The target is the DUF3343 domain-containing protein from Anaerotruncus colihominis.

Target sequence: MTGYGVIAFESTHLAMQAERRLREAFPIAMMPTPRSITASCGISVRFSLADLDAVTEAMRSIGPDGGWQVHCL

Starting nanobody binder, numbered sequentially rather than by an antibody scheme: EVQLVESGGGLVQPGGSLTLSCAASGSTISTYIMAWYRQAPGKKRELVAEINVDGRTYYMDSVKGRFTISRDNAKNSVYLQMNSLRAEDTAVYYCAAFGFTEGGEFETHWGQGTLVTVSS

Backbone model:
């Protein structure tokens, strides 16, 4: 698998909260939001697609009612 | 290295208006997401408003319709227009810049804050 996952966020605040929480369990990095992804604050979290299910589940605990979206690139 | 200095804080009556300014130096802000945060005594710092490099904005629900964030890249400055002020808006307001270094590392920069007190 040569791609990666990206979490896009409505606000930078949620992006920073997600990064802090996710880095405890996953190898992740902040990155500029890819140009193919719209409706974002411009800052995203990159993660390994091997962790897709676990990262997605963790995000439901951090922001259950939206403000974030997972993309596979 | 960007440095941020807030100004415009003060004492204002409920229902009044105030404009906060954030002057940046050391680097242009044109590639940074800019934001205002606030912290009331005994409370956690919270996002108030942010403005993206393309001018898109985001506001916390309690300030929507009352506060307006704007940026002027030519003056290397960011503003927060606060209208219809309430006692719960009392806080130290901080300017912040979020971006990435040339090496791709996420960076954050914060000002020292300006106090806004809303009181009769």

All structures and binding outcomes here are computed predictions, not experimental measurements.

The first trial makes the substitution Tyr58Gly in the binder's CDR2, where the tyrosine rests against the target's loop residues Glu10 and Ser11. The change is predicted to weaken binding. Glycine makes no lasting contact, and binder Asn52 loses its hydrogen bond to the backbone of target Cys41, so the ring may also steady its neighbours. The starting design remains the baseline, the best design so far, on which the next trial builds.

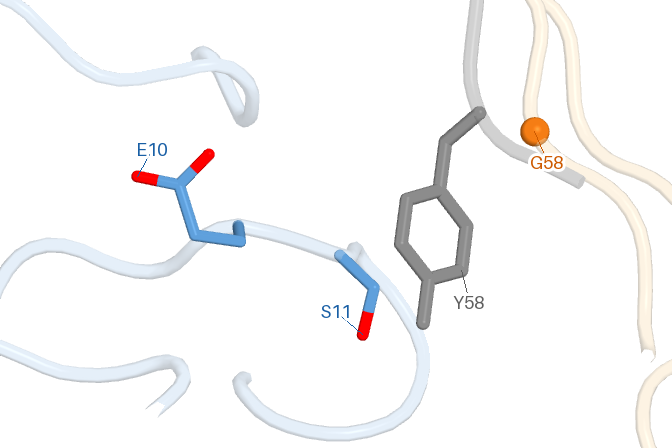
Tyr58Gly beside target Glu10 and Ser11, with the old side chain gray, the new one orange and target residues blue. The close-ups each come from a single predicted structure, whose polar contacts are dashed; a bond that most other predictions lack is treated as absent in the text.

Phe100Tyr adds a hydroxyl to a CDR3 ring that lies on the target's strand residues Met30, Met31, Pro32 and Ile43. Predicted binding is far weaker, and Phe100 stays. The variant cannot be placed reliably on the target, perhaps because a hydroxyl is costly to bury in this nonpolar patch.

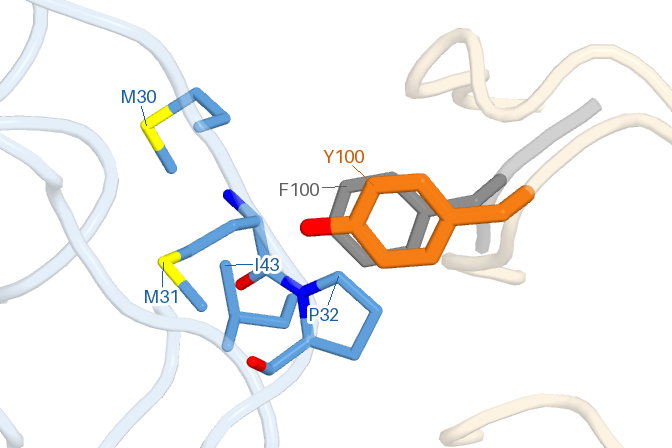
Phe100Tyr with target Met30, Met31, Pro32 and Ile43.

In CDR2, Asn52Phe replaces the amide that hydrogen bonds to the backbone of target Cys41. The substitution is predicted to be beneficial and enters the baseline. The ring now presses against Cys41, while binder Ile33 loses touch with target Thr12 and Gly42. Nonpolar contact with this loop seems to be worth more than the hydrogen bond it replaces.

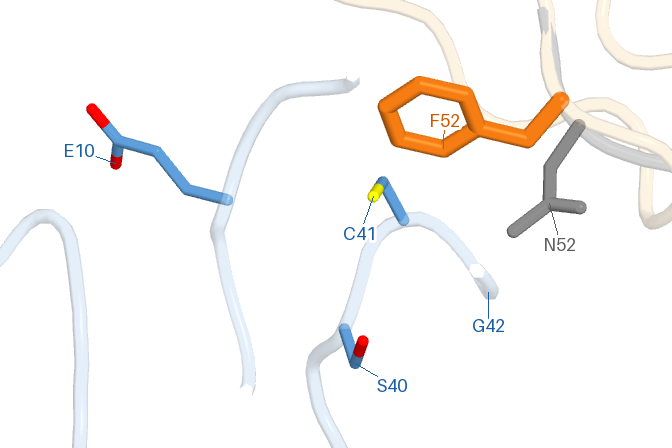
Asn52Phe with target Glu10, Ser40, Cys41 and Gly42.

Arg56Leu alters another CDR2 residue, which hydrogen bonds to the backbone of Ser40 in the same target loop. The variant is a much poorer predicted binder and is set aside. Leucine finds no stable contact, probably because its side chain is shorter and cannot donate a hydrogen bond.

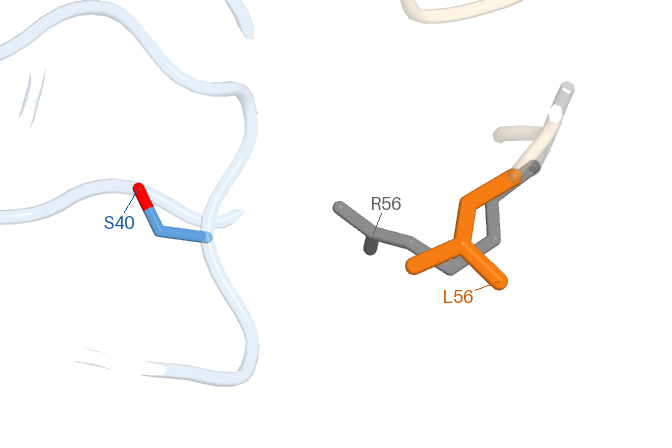
Arg56Leu beside target Ser40.

The next trial combines Phe52Asn with Phe106Leu. Phe52 touches target Cys41, and Phe106, in CDR3, touches target Met16, Met30 and Ile43. The pair is predicted to be strongly deleterious and is dropped. The binder shifts: Asn52 only grazes Cys41 and Gly42, and Leu106 retains just Met30. Binder Phe98 gains contact with target Ile43, but framework Tyr37 loses its hydrogen bond to target His13. Removing both rings may unseat the binder, though neither substitution can be blamed alone.

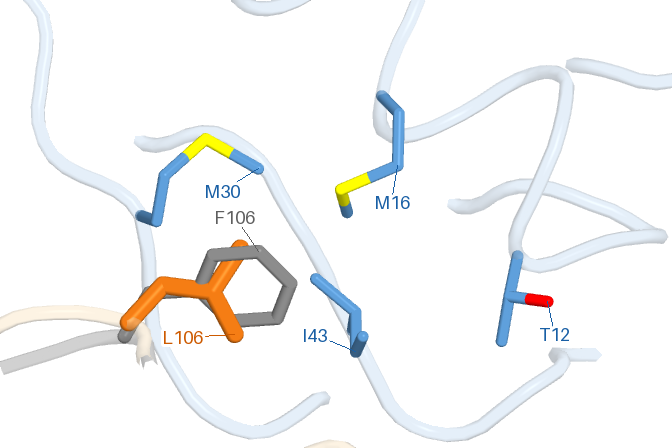
Phe106Leu with target Thr12, Met16, Met30 and Ile43.

Phe100Ile exchanges the ring on target Met30, Met31, Pro32 and Ile43 for a branched aliphatic side chain. Predicted binding is weaker, so the baseline stands. Isoleucine reaches the same residues, binder Gly104 gains a main-chain hydrogen bond with target Met30, and binder Ile33 picks up target Thr12 and Cys41. These contacts do not explain the decline.

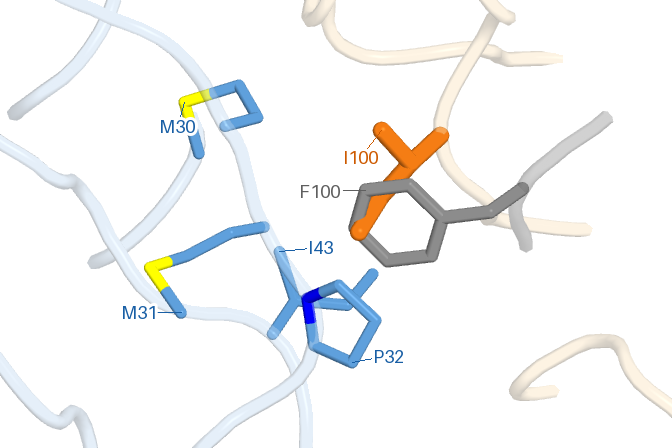
Phe100Ile with target Met30, Met31, Pro32 and Ile43.

Glu105Asp shortens a CDR3 side chain that has no persistent contact with the target. It is predicted to be neutral and is not carried forward. Aspartate keeps the charge and likewise has no partner, which probably leaves the interface undisturbed.

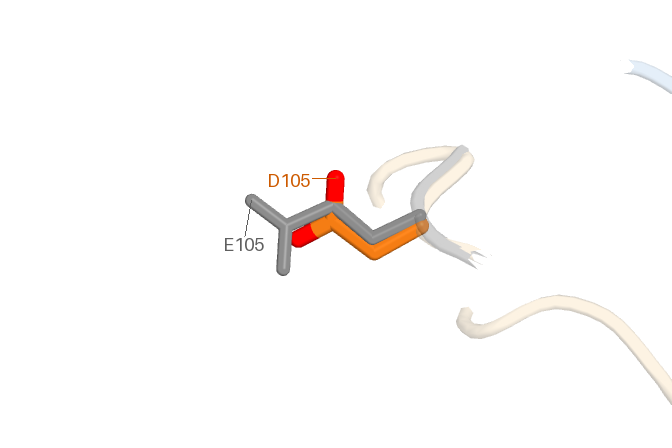
Glu105Asp, with no target residue near enough to be drawn.

Glu50His changes a CDR2 residue that sits against target Ser11 and Thr12 and hydrogen bonds to both the side chain and backbone of Thr12. This is predicted to weaken binding greatly, and Glu50 is retained. No dependable bound arrangement emerges. A carboxylate suits the exposed backbone amides at the start of a helix, and histidine probably cannot reproduce that fit.

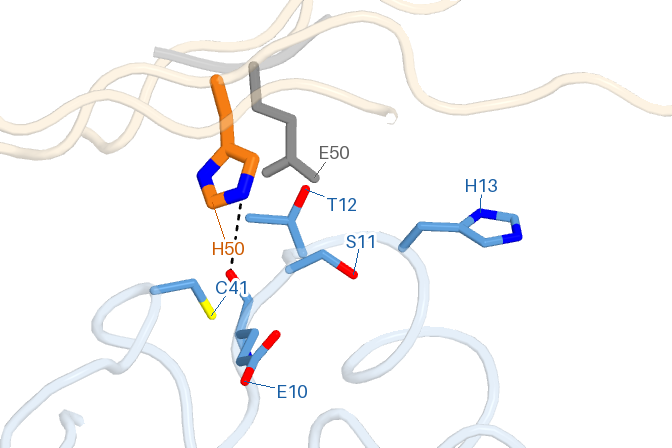
Glu50His with target Glu10, Ser11, Thr12, His13 and Cys41.

Phe106Trp enlarges the CDR3 ring that meets Met16 of the target's helix and Met30 and Ile43 of its strands. The result is a far poorer predicted binder, which is discarded. Tryptophan touches the same residues, and binder Ile33 regains target Thr12, so the contacts offer no explanation. The larger ring may simply fit the space less comfortably.

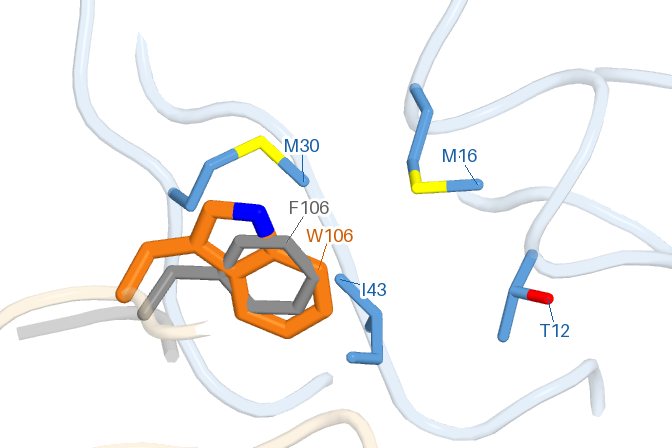
Phe106Trp with target Thr12, Met16, Met30 and Ile43.

Glu50Ser and Phe52Thr together put small hydroxyl side chains in CDR2, replacing the glutamate bonded to target Thr12 and the ring on target Cys41. Predicted binding is much weaker, and neither is kept. The binder's placement becomes uncertain. Serine is probably too short to stand in for glutamate, although the loss of the ring may contribute too.

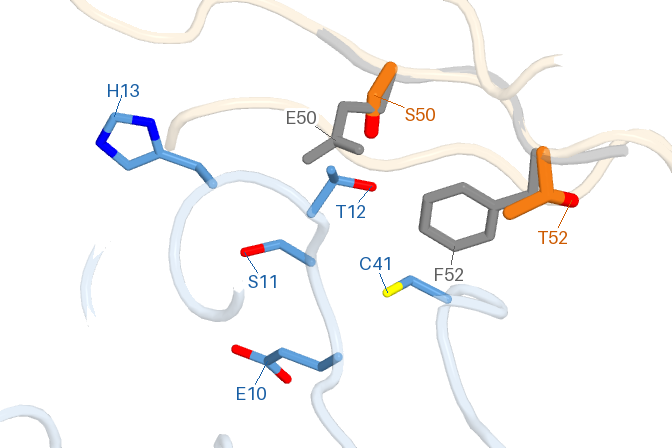
Glu50Ser and Phe52Thr overlaid on the baseline pose, with target Glu10, Ser11, Thr12, His13 and Cys41.

Phe52Val is then paired with Phe98Ser. Phe52 leans on target Cys41, while Phe98, in CDR3, lies against the target's helix at Thr12 and Met16. The combination is predicted to be highly deleterious, leaving the baseline unchanged. The modelled complex is too uncertain for its contacts to be read. Lost hydrophobic surface is a plausible cause, but it cannot be apportioned between the sites.

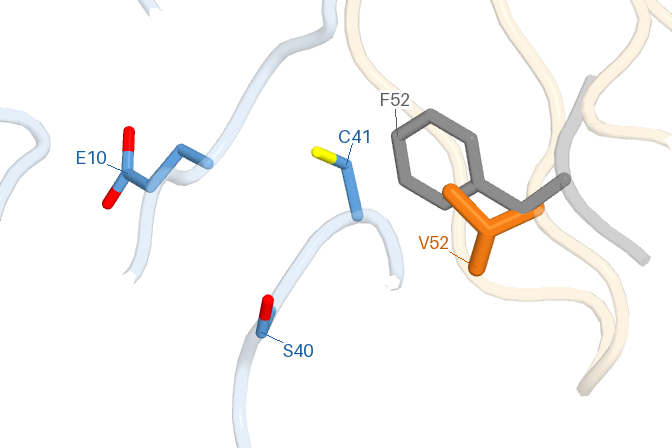
Phe52Val with target Glu10, Ser40 and Cys41.

Another trial joins Ile33Asn, in CDR1, with Phe106Leu. Ile33 touches target Ile43, and Phe106 touches target Met16, Met30 and Ile43. The pair is predicted to strengthen binding, and both join Phe52 in the baseline. Asn33 hydrogen bonds to target Thr12 and the backbone of Cys41, while Leu106 preserves the ring's contacts. The new polar bonds are a plausible source of the gain, though neither substitution is tested alone. Leu106, earlier part of an unfavorable pair, is evidently acceptable in this company.

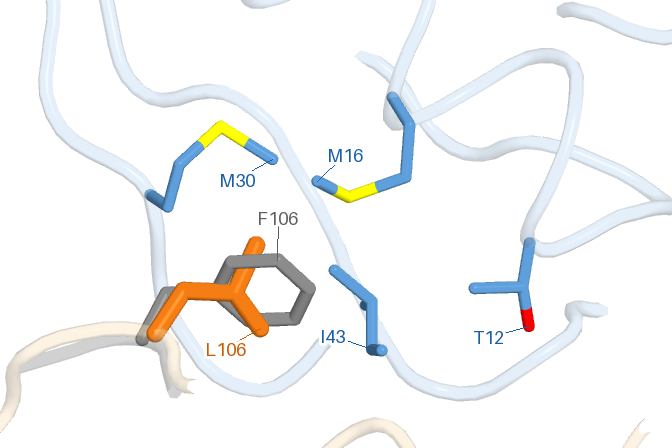
Phe106Leu beside target Thr12, Met16, Met30 and Ile43.

Tyr58Asn and Phe100Ala remove the CDR2 ring on target Glu10 and Ser11 and the CDR3 ring on the target's strand patch. The variant is a poorer predicted binder and is not adopted. Asn58 merely brushes Ser11, Ala100 reaches only Met30 and Met31, and binder Glu50 no longer packs against Thr12. Binder Asn33 gains packing with Thr12, and the Gly104 backbone bonds to target Arg23 and Met30. These gains apparently fail to offset the lost packing.

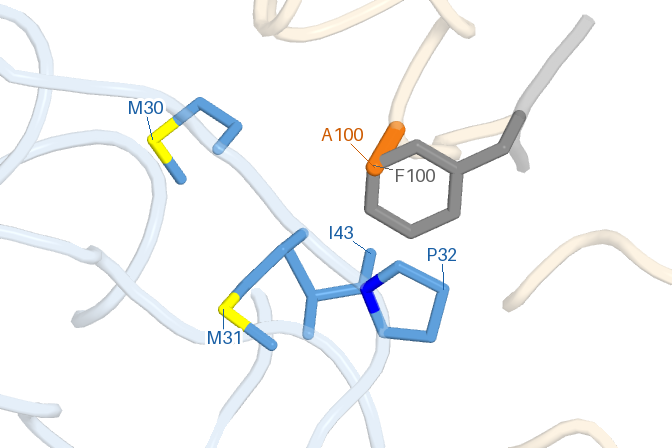
Phe100Ala with target Met30, Met31, Pro32 and Ile43.

Phe52Leu swaps the CDR2 ring on target Cys41 for an aliphatic group. The substitution is predicted to be neutral, so Phe52 remains. Leucine still contacts Cys41, and binder Tyr58 adds a hydrogen bond to the backbone of target Glu10. The position seems to need hydrophobic bulk more than aromaticity.

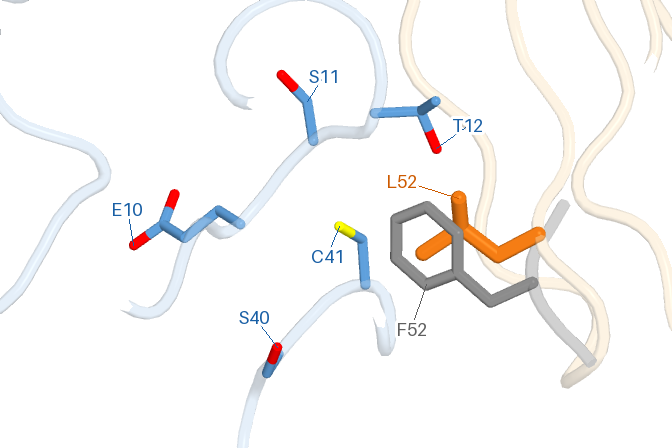
Phe52Leu with target Glu10, Ser11, Thr12, Ser40 and Cys41.

Glu50Thr and Arg56Tyr are made together in CDR2. In this baseline, Glu50 hydrogen bonds to target Thr12 and the backbones of Thr12 and His13, and Arg56 to the backbone of target Ser40. Predicted binding is far weaker, and both original residues stay. The variant has no well-defined position on the target. Disruption of these hydrogen bonds is a likely cause, but the two effects cannot be separated.

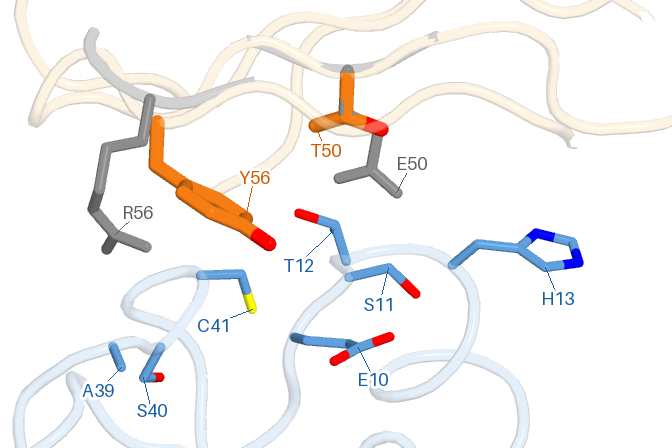
Glu50Thr and Arg56Tyr overlaid on the baseline pose, with target Glu10 to His13 and Ala39 to Cys41.

Phe98Leu trims the CDR3 side chain lying on target Thr12 and Met16. It is predicted to be strongly deleterious and is rejected. Leucine still touches both residues, but binder Leu106 loses contact with Met16. The contacts change little for so large an effect; the ring may fill the space more fully and support the rest of CDR3.

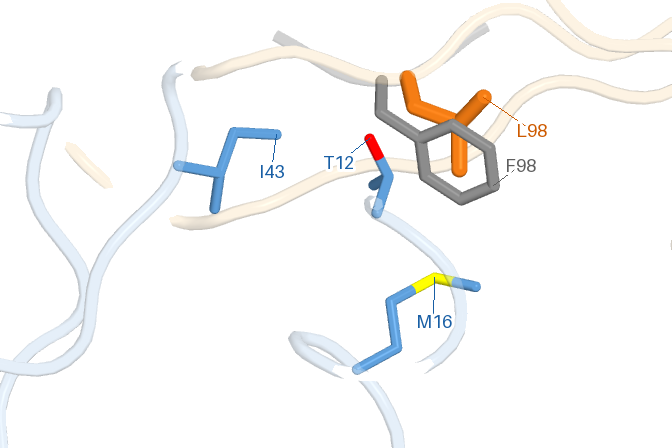
Phe98Leu with target Thr12, Met16 and Ile43.

Phe100Ile is now made in the baseline carrying Asn33 and Leu106, where Phe100 still covers target Met30, Met31, Pro32 and Ile43. Predicted binding is stronger, and the substitution is kept. Isoleucine holds the same patch, while the binder's backbone forms hydrogen bonds from Gly104 to target Arg23 and Met30, and from Leu106 to target Glu19. Binder Glu50 gives up its contact with Ser11 and its bond to His13, and Phe98 leaves Met16. Since the same substitution was unfavorable beside Ile33 and Phe106, its effect depends on context. Smaller side chains at both 100 and 106 may let CDR3 settle closer to the target.

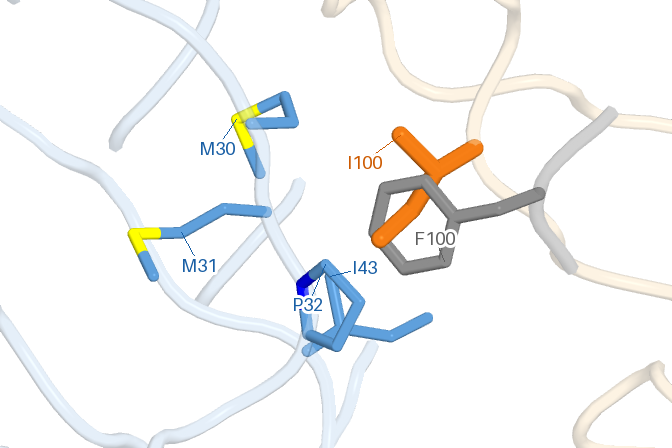
Phe100Ile beside target Met30, Met31, Pro32 and Ile43.

The best design overall carries Ile33Asn, Asn52Phe, Phe100Ile and Phe106Leu. It is a far better predicted binder than the starting nanobody, and its interface is modelled with confidence.

Final sequence: EVQLVESGGGLVQPGGSLTLSCAASGSTISTYNMAWYRQAPGKKRELVAEIFVDGRTYYMDSVKGRFTISRDNAKNSVYLQMNSLRAEDTAVYYCAAFGITEGGELETHWGQGTLVTVSS

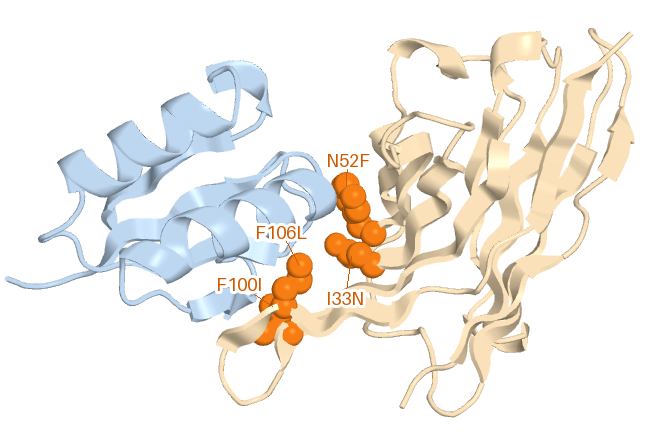
The final complex, with the target pale blue, the binder pale orange and side chains that differ from the start as orange spheres.

Against this target, the predictions favor a binder that combines well-placed hydrogen bonds with hydrophobic side chains of suitable size. At the start of the target's helix and the adjacent loop, they favor Glu50 bonded to Thr12, Asn33 bridging Thr12 and the Cys41 backbone, and Arg56 reaching the Ser40 backbone. Around these, they favor phenylalanine or leucine at binder position 52 against Cys41, Tyr58 over Glu10 and Ser11, and Phe98 on Thr12. Framework Tyr37 and Leu47 meet target His13, though neither is varied here. On the target's nonpolar strands and neighbouring helix, the preferred arrangement is Ile100 with Leu106, in the presence of Asn33, with the CDR3 backbone bonded to Glu19, Arg23 and Met30.

The predictions disfavor a hydroxyl on the ring at binder position 100, tryptophan at 106, leucine at 56 or 98, and every tested variant that gives up Glu50 or Tyr58. They also argue against judging position 100 in isolation, since the side chain it favors depends on the residues around it.